# Reading a minibinder's interface with a DUF3850 domain

An arginine stands on one strand of our target, a DUF3850 domain-containing protein, offering both a charged tip and a long stem to lean against. Around it lie nonpolar side chains, other charges and loops. What should a 94-residue helical minibinder bring to such a surface?

The target sequence is: MPKIHDLKILPTYFDDVAKGRKTFELRFDDRGYFEGDLLLLREWENGTYTGRRVVVKVTYILKGFDGLKDGWVILSIKRVKGGLK

The starting binder is: MESLAERMDRIMLEALQRLDRALEEAVERGESADELRRLGRESFRRFARRMSRAAADGDEEGRAAAADLLDMYLSVVRYLISEFREELEKRRSQ

Modelled complex:
């Protein structure tokens, strides 16, 4: 069942996620991410939140891959759809 | 001191986490899909009231941000209801 994760994101990455250009997040998996979870990505700069945010859903998880440091995962992300959803 | 933007984000996160817990508990109790939708409607109404009160302390930019968050919240509520309804149906088929 979906969980919501509150995460910080730097301004340059925020813009790319908001535009749909950056479709992934590289994160240390200290809490357990699952497909279908939501990420509330809050823009963070110089010790403060800027007031921009975006919500994305996790569509796929790459973990245990030999080329990733232990405990790190790649999360495929997509903005939450409008309309019926 | 918490900025208006920080307060609005805190309101959104608290509301989403509360709804997520309520939906999870409803599925665990075997509630109906109608109950899931009712929880979503109640969550949105409560969120809208809290966000409106926060926006009243802001300027034009703050009010525009509140409107954007209302739209975003509704989309997220619809997503959560859909996902938890699918889980409810999955458990009934077991």
């Amino acid at each position: 069942m979906p969980k919501i994760h509150d995460l910080k994101i730097l301004p340059t990455y925020f813009d790319d996620v908001a535009k749909g250009r950056k479709t992934f997040e590289l994160r240390f998996d200290d809490r357990g991410y699952f497909e279908g979870d939501l990420l509330l990505l809050r823009e963070w700069e110089n010790g403060t939140y800027t007031g921009r945010r975006v919500v994305v859903k996790v569509t796929y998880i790459l973990k245990g891959f030999d080329g990733l440091k232990d405990g790190w995962v790649i999360l495929s992300i997509k903005r939450v759809k409008g309309g019926l959803k | 001191m918490e900025s208006l933007a920080e307060r609005m984000d805190r309101i959104m996160l608290e509301a989403l986490q509360r709804l997520d817990r309520a939906l999870e508990e409803a599925v665990e109790r075997g509630e109906s899909a109608d109950e899931l939708r009712r929880l979503g409607r109640e969550s949105f109404r409560r969120f809208a009231r809290r966000m409106s009160r926060a926006a009243a302390d802001g300027d034009e930019e703050g009010r525009a941000a509140a409107a954007d968050l209302l739209d975003m919240y509704l989309s997220v509520v619809r997503y959560l209801i859909s996902e938890f309804r699918e889980e409810l149906e999955k458990r009934r088929s077991q």

Structures and outcomes alike are computed from predicted interfaces, and nothing here is measured.

At the start, Asp9 on the binder's first helix forms salt bridges with target Arg42 and Arg53. On its third helix, Leu69 and Met72 lean against that same Arg53, while Tyr79 and Phe84 reach toward target Leu38 and Met1, respectively. Mutations always refer to the binder, and each mutant is compared with its parent, the best design so far.

## 1. p.Met8Leu

What's the binding verdict on p.Met8Leu? Favorable: stronger binding is predicted, and this mutant becomes the parent.

Neither side chain at this first-helix position keeps steady contact with the target. Elsewhere, binder Met12 gains target Leu40 and binder Tyr79 gains target Pro2, while binder Leu80 loses target Leu38. The benefit is presumably indirect, perhaps because leucine favors a helix and is less flexible than methionine.

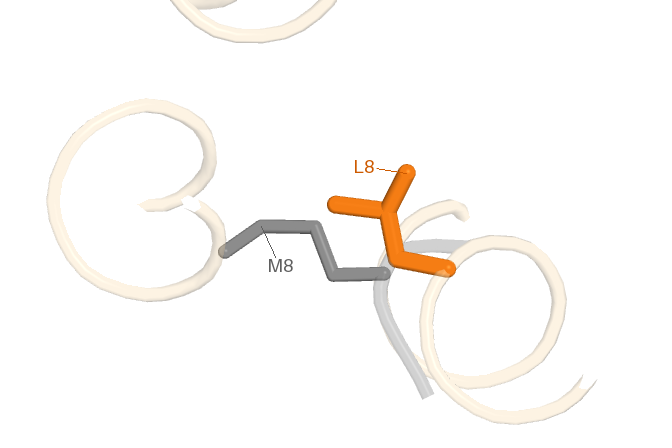
No target residue is near enough to draw beside p.Met8Leu; close-ups show old side chains in gray, new ones in orange and target residues in blue. The close-ups each come from a single predicted structure, whose polar contacts are dashed; a bond that most other predictions lack is treated as absent in the text.

## 2. p.Leu16Val/p.Ser75Asn/p.Ser82Gln/p.Phe84Ile

Would you expect p.Leu16Val/p.Ser75Asn/p.Ser82Gln/p.Phe84Ile to help the binder engage the target? No, it is expected to hinder engagement severely.

In the parent, Phe84 rests against target Met1 and Pro2, Leu16 grazes target Ile4, Ser75 skims target Val80 and Gly82, and Ser82 has no lasting partner. The mutant cannot be placed reliably. Smaller, beta-branched side chains at 16 and 84 may cost both reach and helix stability, but no single mutation can be blamed.

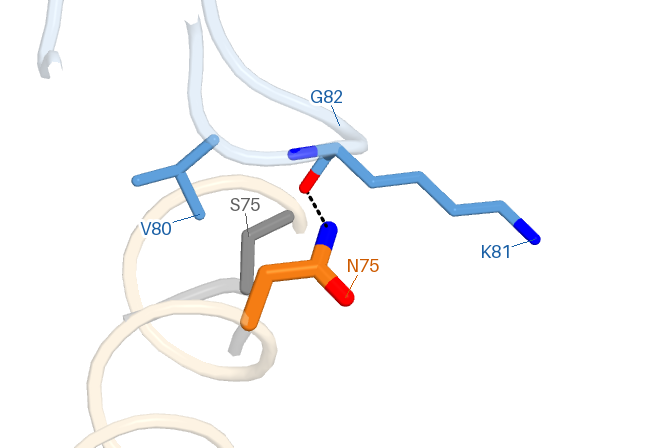
Here p.Ser75Asn appears with target Val80, Lys81 and Gly82.

## 3. p.Arg29Ala/p.Met72Asn

In which direction does p.Arg29Ala/p.Met72Asn shift computed affinity? Downward; predicted affinity drops sharply.

Binder position 29 stays clear of the target before and after. Met72, however, lies along target Arg53, Val54 and Val55, whereas the short, polar Asn72 only brushes target Val55 and Val80. Losing that nonpolar cover is the likelier cause, although alanine could also affect the binder's fold.

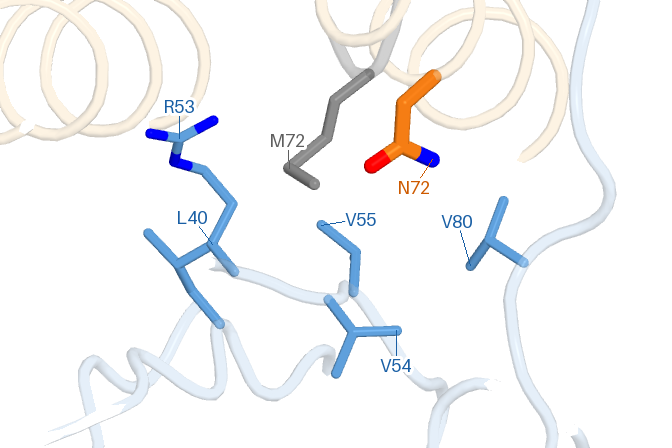
The p.Met72Asn site is shown with target Arg53, Val54 and Val55.

## 4. p.Met72Glu/p.Tyr79Asn

Is p.Met72Glu/p.Tyr79Asn predicted to bind better or less well than the parent? Much weaker binding is predicted.

Glu72 trades methionine's packing for a hydrogen bond to the backbone of target Val55. Binder Tyr79 covers target Pro2, Leu38 and Lys57 and hydrogen-bonds to the Gly36 backbone; Asn79 reaches only target Val80. Binder Glu83 gains a salt bridge to target Lys57, but the new polar contacts apparently cannot replace the lost packing.

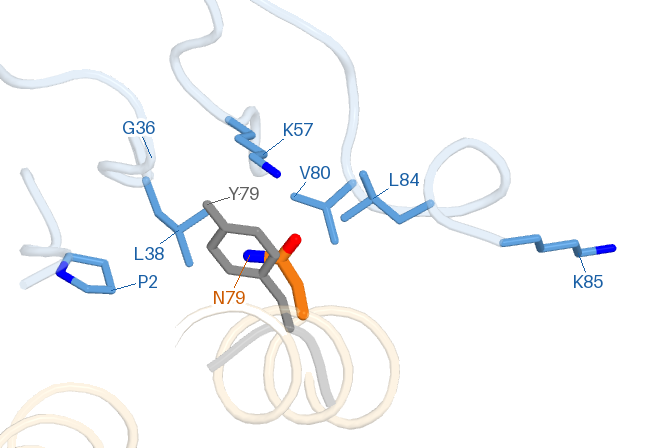
Target Pro2, Gly36, Leu38 and Lys57 accompany p.Tyr79Asn.

## 5. p.Met12Leu/p.Leu13Val

What's the verdict on p.Met12Leu/p.Leu13Val? Unfavorable: far weaker binding is predicted.

Leu12 keeps methionine's contact with target Leu40 and adds Arg53. Leu13 sits against target Asp6, but the shorter Val13 only grazes Asp6, Leu40 and Arg42. Binder Asp20 also loses its salt bridge to target Lys3. The first helix may seat differently, so even swaps among similar nonpolar residues can be costly.

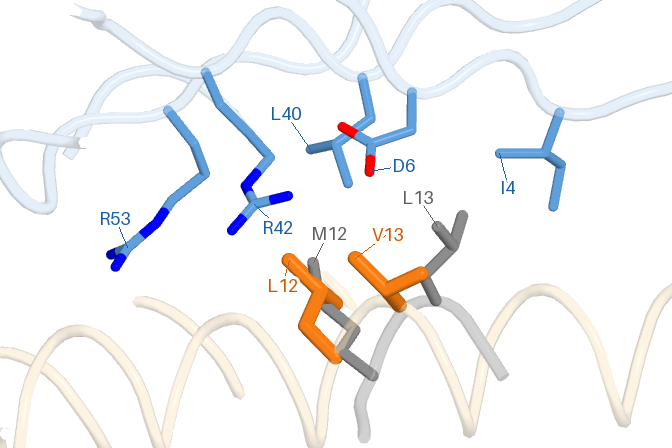
The pair p.Met12Leu/p.Leu13Val is drawn with target Asp6, Leu40, Arg42 and Arg53.

## 6. p.Leu69Asp

Would you expect p.Leu69Asp to aid engagement? No, it is predicted to hinder it badly.

Leu69 leans on target Arg53, and Asp69 forms a salt bridge with it instead, while contacts to target Tyr49 and Lys3 slip elsewhere. Why doesn't the charge pair pay? Aspartate is costly to strip of water and poor in helices, and this arginine already pairs with binder Asp9. Nonpolar contact seems more useful here.

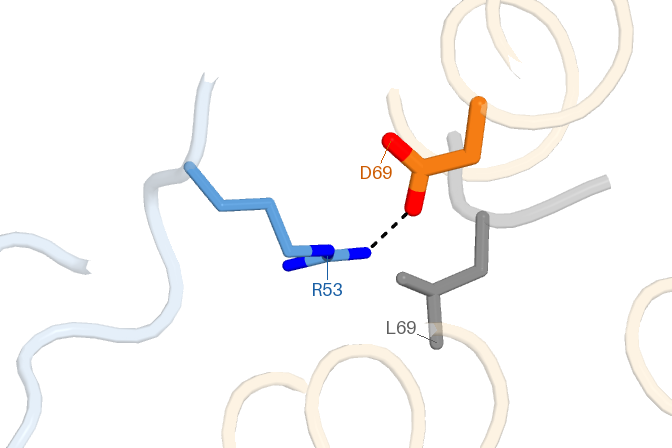
This view shows p.Leu69Asp beside target Arg53.

## 7. p.Ala5Gln/p.Asp20Glu/p.Glu83Asp/p.Glu87Lys

Which way does p.Ala5Gln/p.Asp20Glu/p.Glu83Asp/p.Glu87Lys move predicted affinity? Steeply downward.

The parent's Ala5 skims target Gly51 and Arg53, Asp20 pairs with target Lys3, and Glu83 and Glu87 touch target Pro2 and Met1, respectively. No trustworthy arrangement emerges for the mutant. Changing length or charge at several positions facing the target's N-terminus may spoil the fit, but we cannot separate the effects.

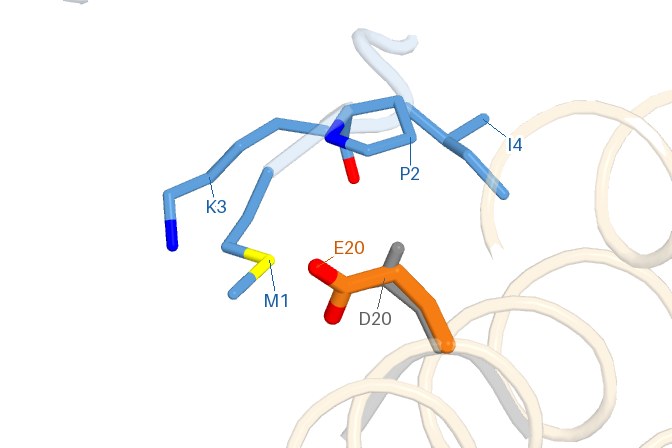
Target Met1, Pro2, Lys3 and Ile4 are drawn with p.Asp20Glu.

## 8. p.Glu6Gln/p.Met12Arg/p.Asp20Asn/p.Phe84Val

How would one anticipate p.Glu6Gln/p.Met12Arg/p.Asp20Asn/p.Phe84Val to compare with the parent? Far poorer binding is expected.

The original residues meet target Tyr49, Leu40, Lys3 and the Met1–Pro2 pair, in that order. The mutant's position is uncertain, so we can only infer causes. Arg12 would bring positive charge near target Leu40 and Arg53, Asn20 cannot form a salt bridge, and Val84 offers much less surface than phenylalanine.

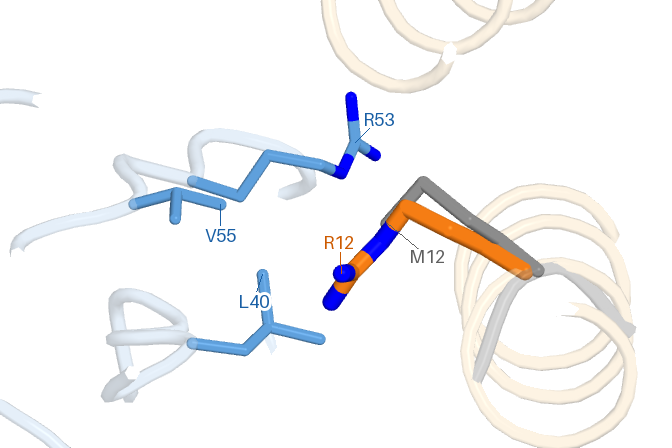
Laid onto the parent's pose, p.Met12Arg is shown with target Leu40, Arg53 and Val55.

## 9. p.Ala65Tyr/p.Leu80Val

What's the binding verdict on p.Ala65Tyr/p.Leu80Val? Unfavorable, with a large predicted loss.

On the third helix, Ala65 just reaches target Arg53 and Leu80 nestles against target Pro2. The model finds no dependable placement for the mutant. Tyrosine might crowd the arginine, valine might fall short of the proline, or both.

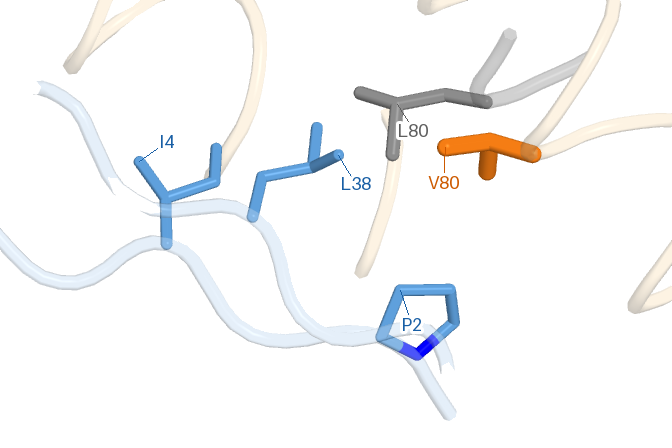
Here p.Leu80Val appears with target Pro2, Ile4 and Leu38.

## 10. p.Glu6Asp/p.Asp20Arg/p.Ser75Gly/p.Arg78Gly

Would you expect p.Glu6Asp/p.Asp20Arg/p.Ser75Gly/p.Arg78Gly to help? No, modelled engagement seems about the same, and the parent stays.

Asp6 keeps target Tyr49 and adds a salt bridge to Arg42. Arg20 gives up aspartate's pairing with target Lys3, instead lying against Pro2 and Lys3 and hydrogen-bonding to the Pro2 backbone. The glycines replace residues that only skim the target's C-terminal loop. Binder Glu24 also loses its bridge to target Lys3, so pairing with this lysine looks replaceable.

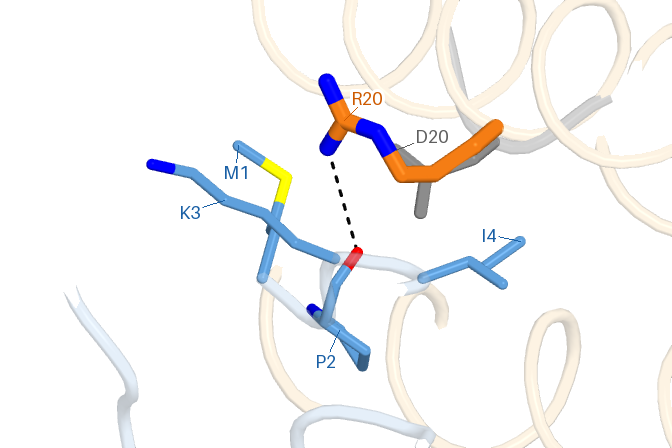
The p.Asp20Arg site is shown with target Pro2, Lys3 and Ile4.

## 11. p.Asp68Gln

In which direction does p.Asp68Gln shift computed affinity? Neither; predicted affinity holds, and the mutation is not kept.

Both side chains merely graze target Arg53. Binder Gln17 and Asp20 gain contacts with target Ile4, to no evident benefit. A charge near the arginine apparently matters little when it makes so little contact.

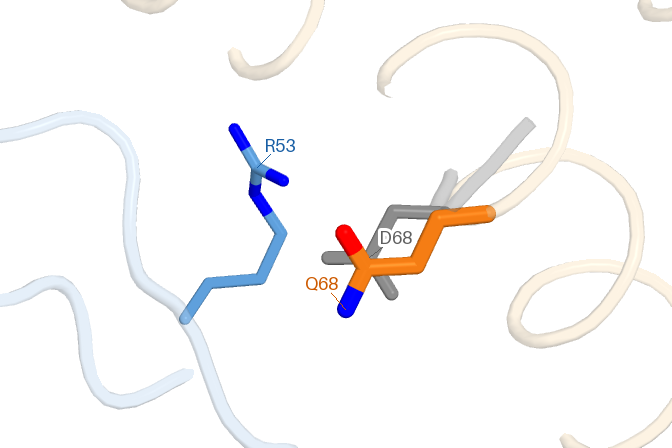
Target Arg53 is drawn beside p.Asp68Gln.

## 12. p.Met72His

Is p.Met72His expected to bind better or less well than the parent? Much weaker binding is predicted.

His72 hydrogen-bonds to the backbones of target Val55 and Lys81 and touches Val55, Val80, Gly82 and Gly83. It abandons methionine's contacts with target Arg53 and Val54, and the salt bridges to target Lys3 disappear. This lone mutation supports what asparagine and glutamate suggest: position 72 seems to need a flexible, nonpolar chain.

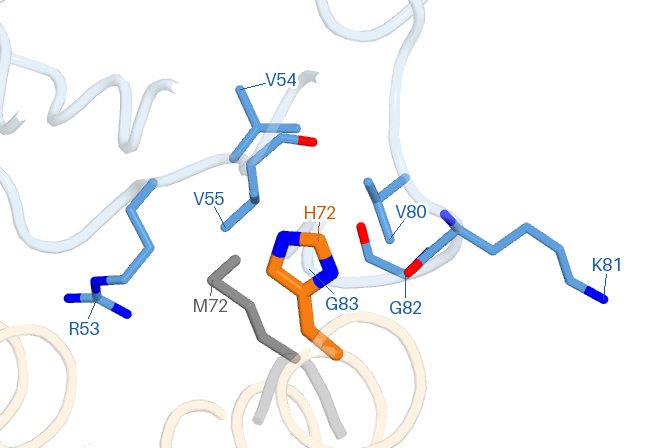
This view shows p.Met72His with target Arg53, Val55 and Val80 through Gly83.

## 13. p.Glu24Tyr/p.Ser75Ala/p.Ser82Gly/p.Arg85Gly

What's the verdict on p.Glu24Tyr/p.Ser75Ala/p.Ser82Gly/p.Arg85Gly? Unfavorable: computed binding is far weaker.

The parent's Glu24 touches target Met1 and pairs with Lys3, Ser75 brushes the target's C-terminal loop, and Ser82 and Arg85 make no steady contact. The mutant has no convincing docked position. Tyrosine may fit poorly, or the glycines may loosen the third helix beside binder Phe84; the contacts cannot tell us.

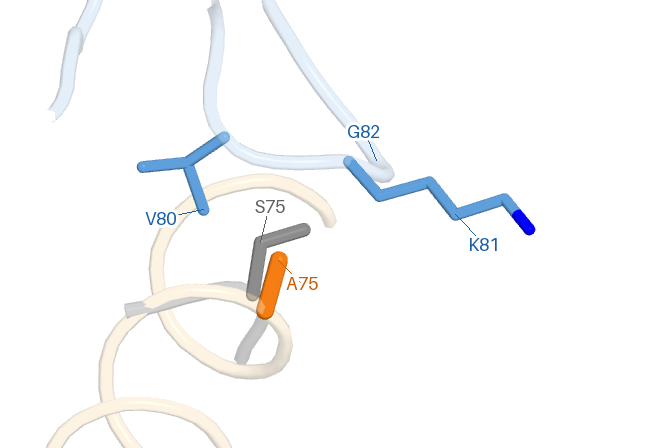
Target Val80, Lys81 and Gly82 accompany p.Ser75Ala.

## 14. p.Ser75His/p.Phe84Tyr

Would you expect p.Ser75His/p.Phe84Tyr to improve engagement? No, it is predicted to impair it greatly.

Again the complex cannot be modelled with confidence. Histidine adds bulk where serine just reaches target Val80 and Gly82, and tyrosine adds a hydroxyl to the ring that covers target Met1 and Pro2. Crowding or an unsatisfied polar group could each explain the result.

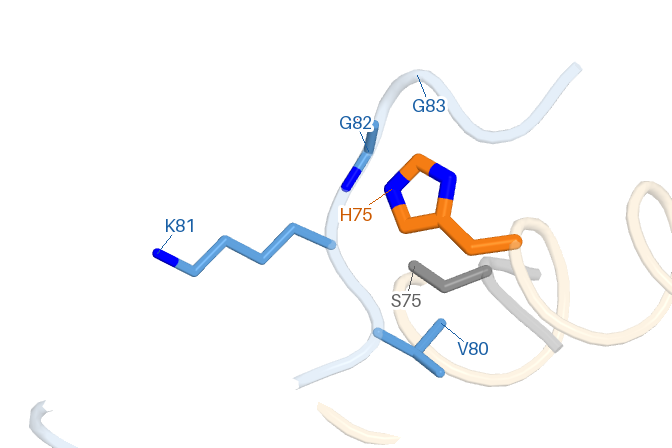
Here p.Ser75His appears with target Val80 through Gly83.

## 15. p.Ala5Asn/p.Leu16Met

Which way does p.Ala5Asn/p.Leu16Met move modelled affinity? Upward; predicted affinity rises, and this mutant becomes the parent.

Where alanine only skims the target, Asn5 hydrogen-bonds to the backbone of target Thr50 and settles against Gly51. Where leucine grazes target Ile4, the longer Met16 spans Ile4, Leu38 and Val55. Some contacts lapse, including binder Asp20's bridge to target Lys3. A polar group at the loop and greater reach into the nonpolar patch could both contribute.

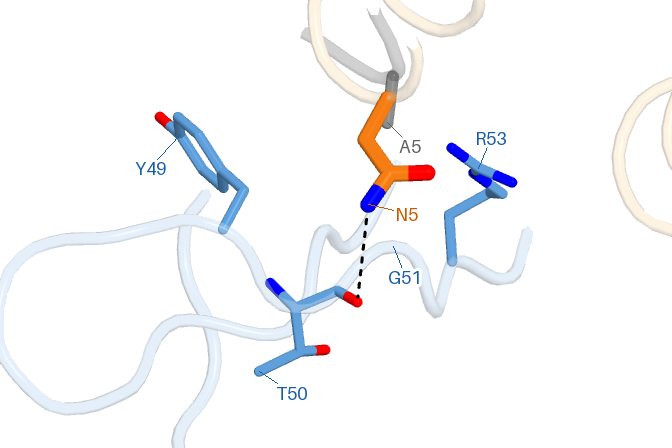
The p.Ala5Asn site is shown with target Tyr49, Thr50, Gly51 and Arg53.

## 16. p.Leu8Val/p.Met16Arg/p.Gln17Asp/p.Tyr79Phe

Is p.Leu8Val/p.Met16Arg/p.Gln17Asp/p.Tyr79Phe predicted to bind better or less well than the parent? Far less well, according to the prediction.

In the parent, Leu8 grazes target Arg53, Gln17 touches target Ile4 and Met16 fills the nonpolar patch. The mutant finds no reliable seat. Arg16 would push a charge into that patch, Asp17 could repel target Asp6, and Phe79 lacks the hydroxyl for bonding to target Gly36. None is tested alone.

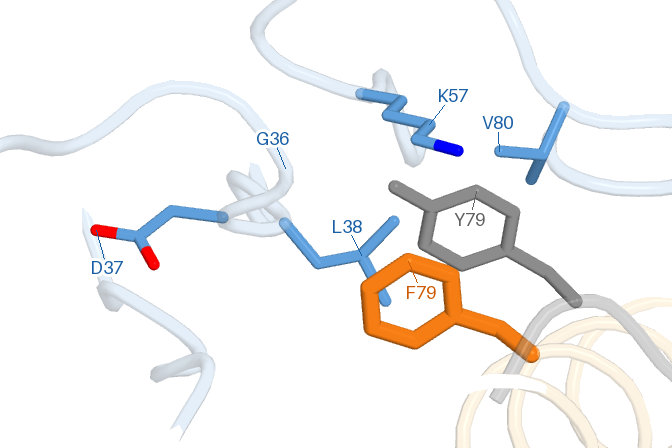
Target Gly36, Leu38, Lys57 and Val80 are drawn with p.Tyr79Phe.

## 17. p.Val76Phe/p.Tyr79Glu

What's the binding verdict on p.Val76Phe/p.Tyr79Glu? Indifferent: no real change is predicted, so the parent stays.

Phe76 leaves valine's partner, target Val55, for Ile4 and Leu38. Glu79 loses tyrosine's contacts with target Gly36 and Leu38 but forms a salt bridge with Lys57. Binder Met16 shifts from target Leu38 and Val55 toward Leu40. The new ring may compensate for the old one by keeping target Leu38 covered.

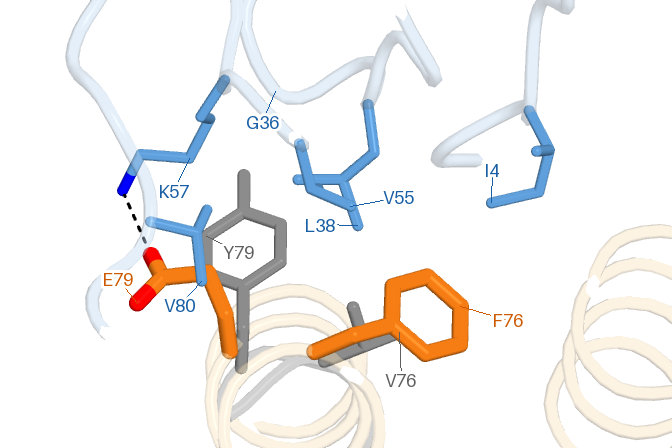
The pair p.Val76Phe/p.Tyr79Glu appears with target Ile4, Leu38, Val55 and Lys57.

## 18. p.Gln17Arg/p.Asp20Arg/p.Ser75Gly/p.Glu83Val

Would you expect p.Gln17Arg/p.Asp20Arg/p.Ser75Gly/p.Glu83Val to help the binder engage? Yes, it is expected to help, and this mutant becomes the parent.

Arg17 keeps glutamine's contact with target Ile4, adding a hydrogen bond to its backbone and a salt bridge to target Asp6. Arg20 extends from target Ile4 to Pro2, and Val83 meets that proline without glutamate's charge. Gly75 gives up serine's packing and its hydrogen bond to target Gly82, perhaps making room for binder Asp71, which now bonds to target Gly83. Binder Met16 and Met72 lose target Val55.

Arg20 and Gly75 also occur in mutant 10, without net gain. That makes Arg17 and Val83 tempting explanations, but the backgrounds differ and neither is isolated.

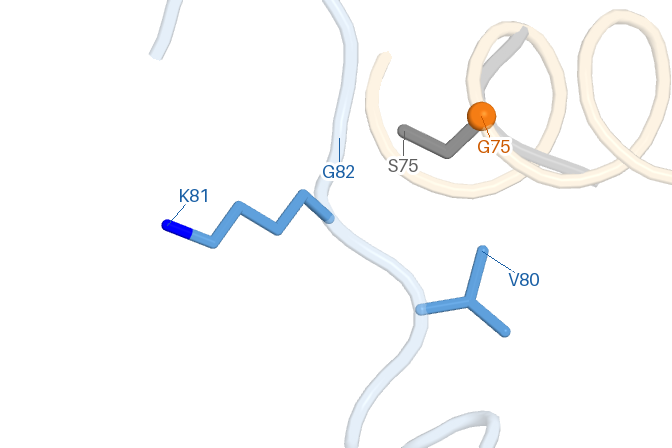
This view shows p.Ser75Gly with target Val80, Lys81 and Gly82.

## 19. p.Glu24Met

In which direction does p.Glu24Met shift computed affinity? Neither; it is predicted to stay about level, and the mutation is not kept.

In this parent, Glu24 only brushes target Met1, and Met24 makes no lasting contact. A nonpolar side chain seems to offer little unless it reaches a partner.

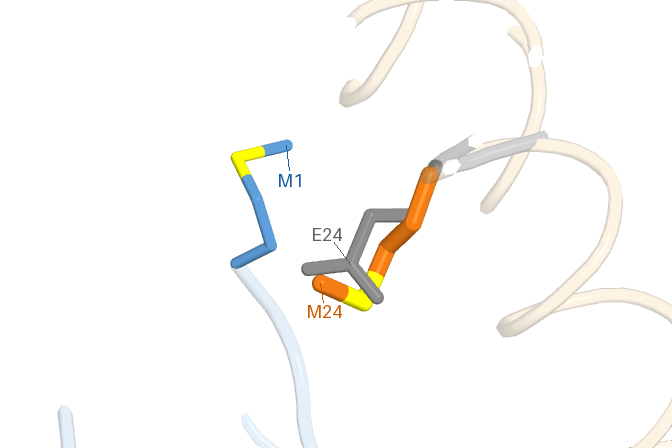
Target Met1 is drawn beside p.Glu24Met.

## What does this target want?

The best design is mutant 18, predicted to bind far better than the start, with a confidently modelled interface. It carries p.Ala5Asn/p.Met8Leu/p.Leu16Met/p.Gln17Arg/p.Asp20Arg/p.Ser75Gly/p.Glu83Val.

Its sequence is: MESLNERLDRIMLEAMRRLRRALEEAVERGESADELRRLGRESFRRFARRMSRAAADGDEEGRAAAADLLDMYLGVVRYLISVFREELEKRRSQ

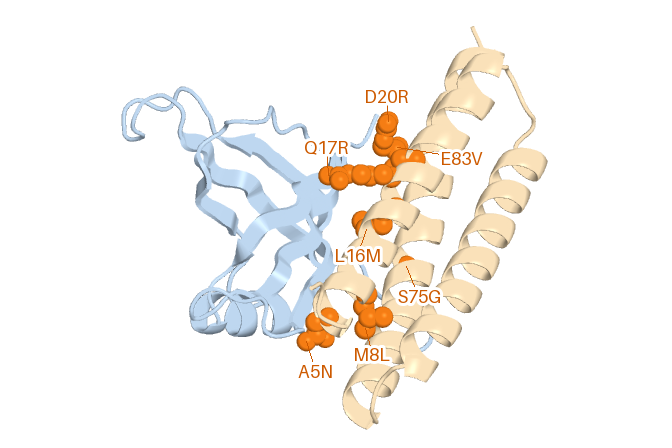
The final complex shows the target in pale blue and the binder in pale orange, with side chains that differ from the start as orange spheres.

The predictions favor nonpolar cover across the target's strands. Binder Leu69 and Met72 lean on target Arg53, Met16 reaches target Ile4 and Leu38, and Val76 meets target Val55. Binder Leu80, Val83 and Phe84 gather around target Pro2. Binder Tyr79 covers target Leu38 and bonds to Gly36, though glutamate is tolerated there alongside binder Phe76.

Around this core, the favored design pairs binder Asp9, which is never varied, with target Arg42 and Arg53, and binder Arg17 with target Asp6. It places Asn5 by the target's Gly51 loop, a long Arg20 along target Pro2 and Ile4, and a small Gly75 where binder Asp71 engages the target's C-terminal backbone. Leucine at binder position 8 appears to help indirectly.

Above all, the predictions argue against polar replacements at binder positions 69 and 72, even ones that make a salt bridge or hydrogen bond. Less firmly, because these mutations come in groups, they discourage valine at 13, 16 or 80, arginine at 12 or 16, bulk at 75 and any of the tested replacements for Phe84.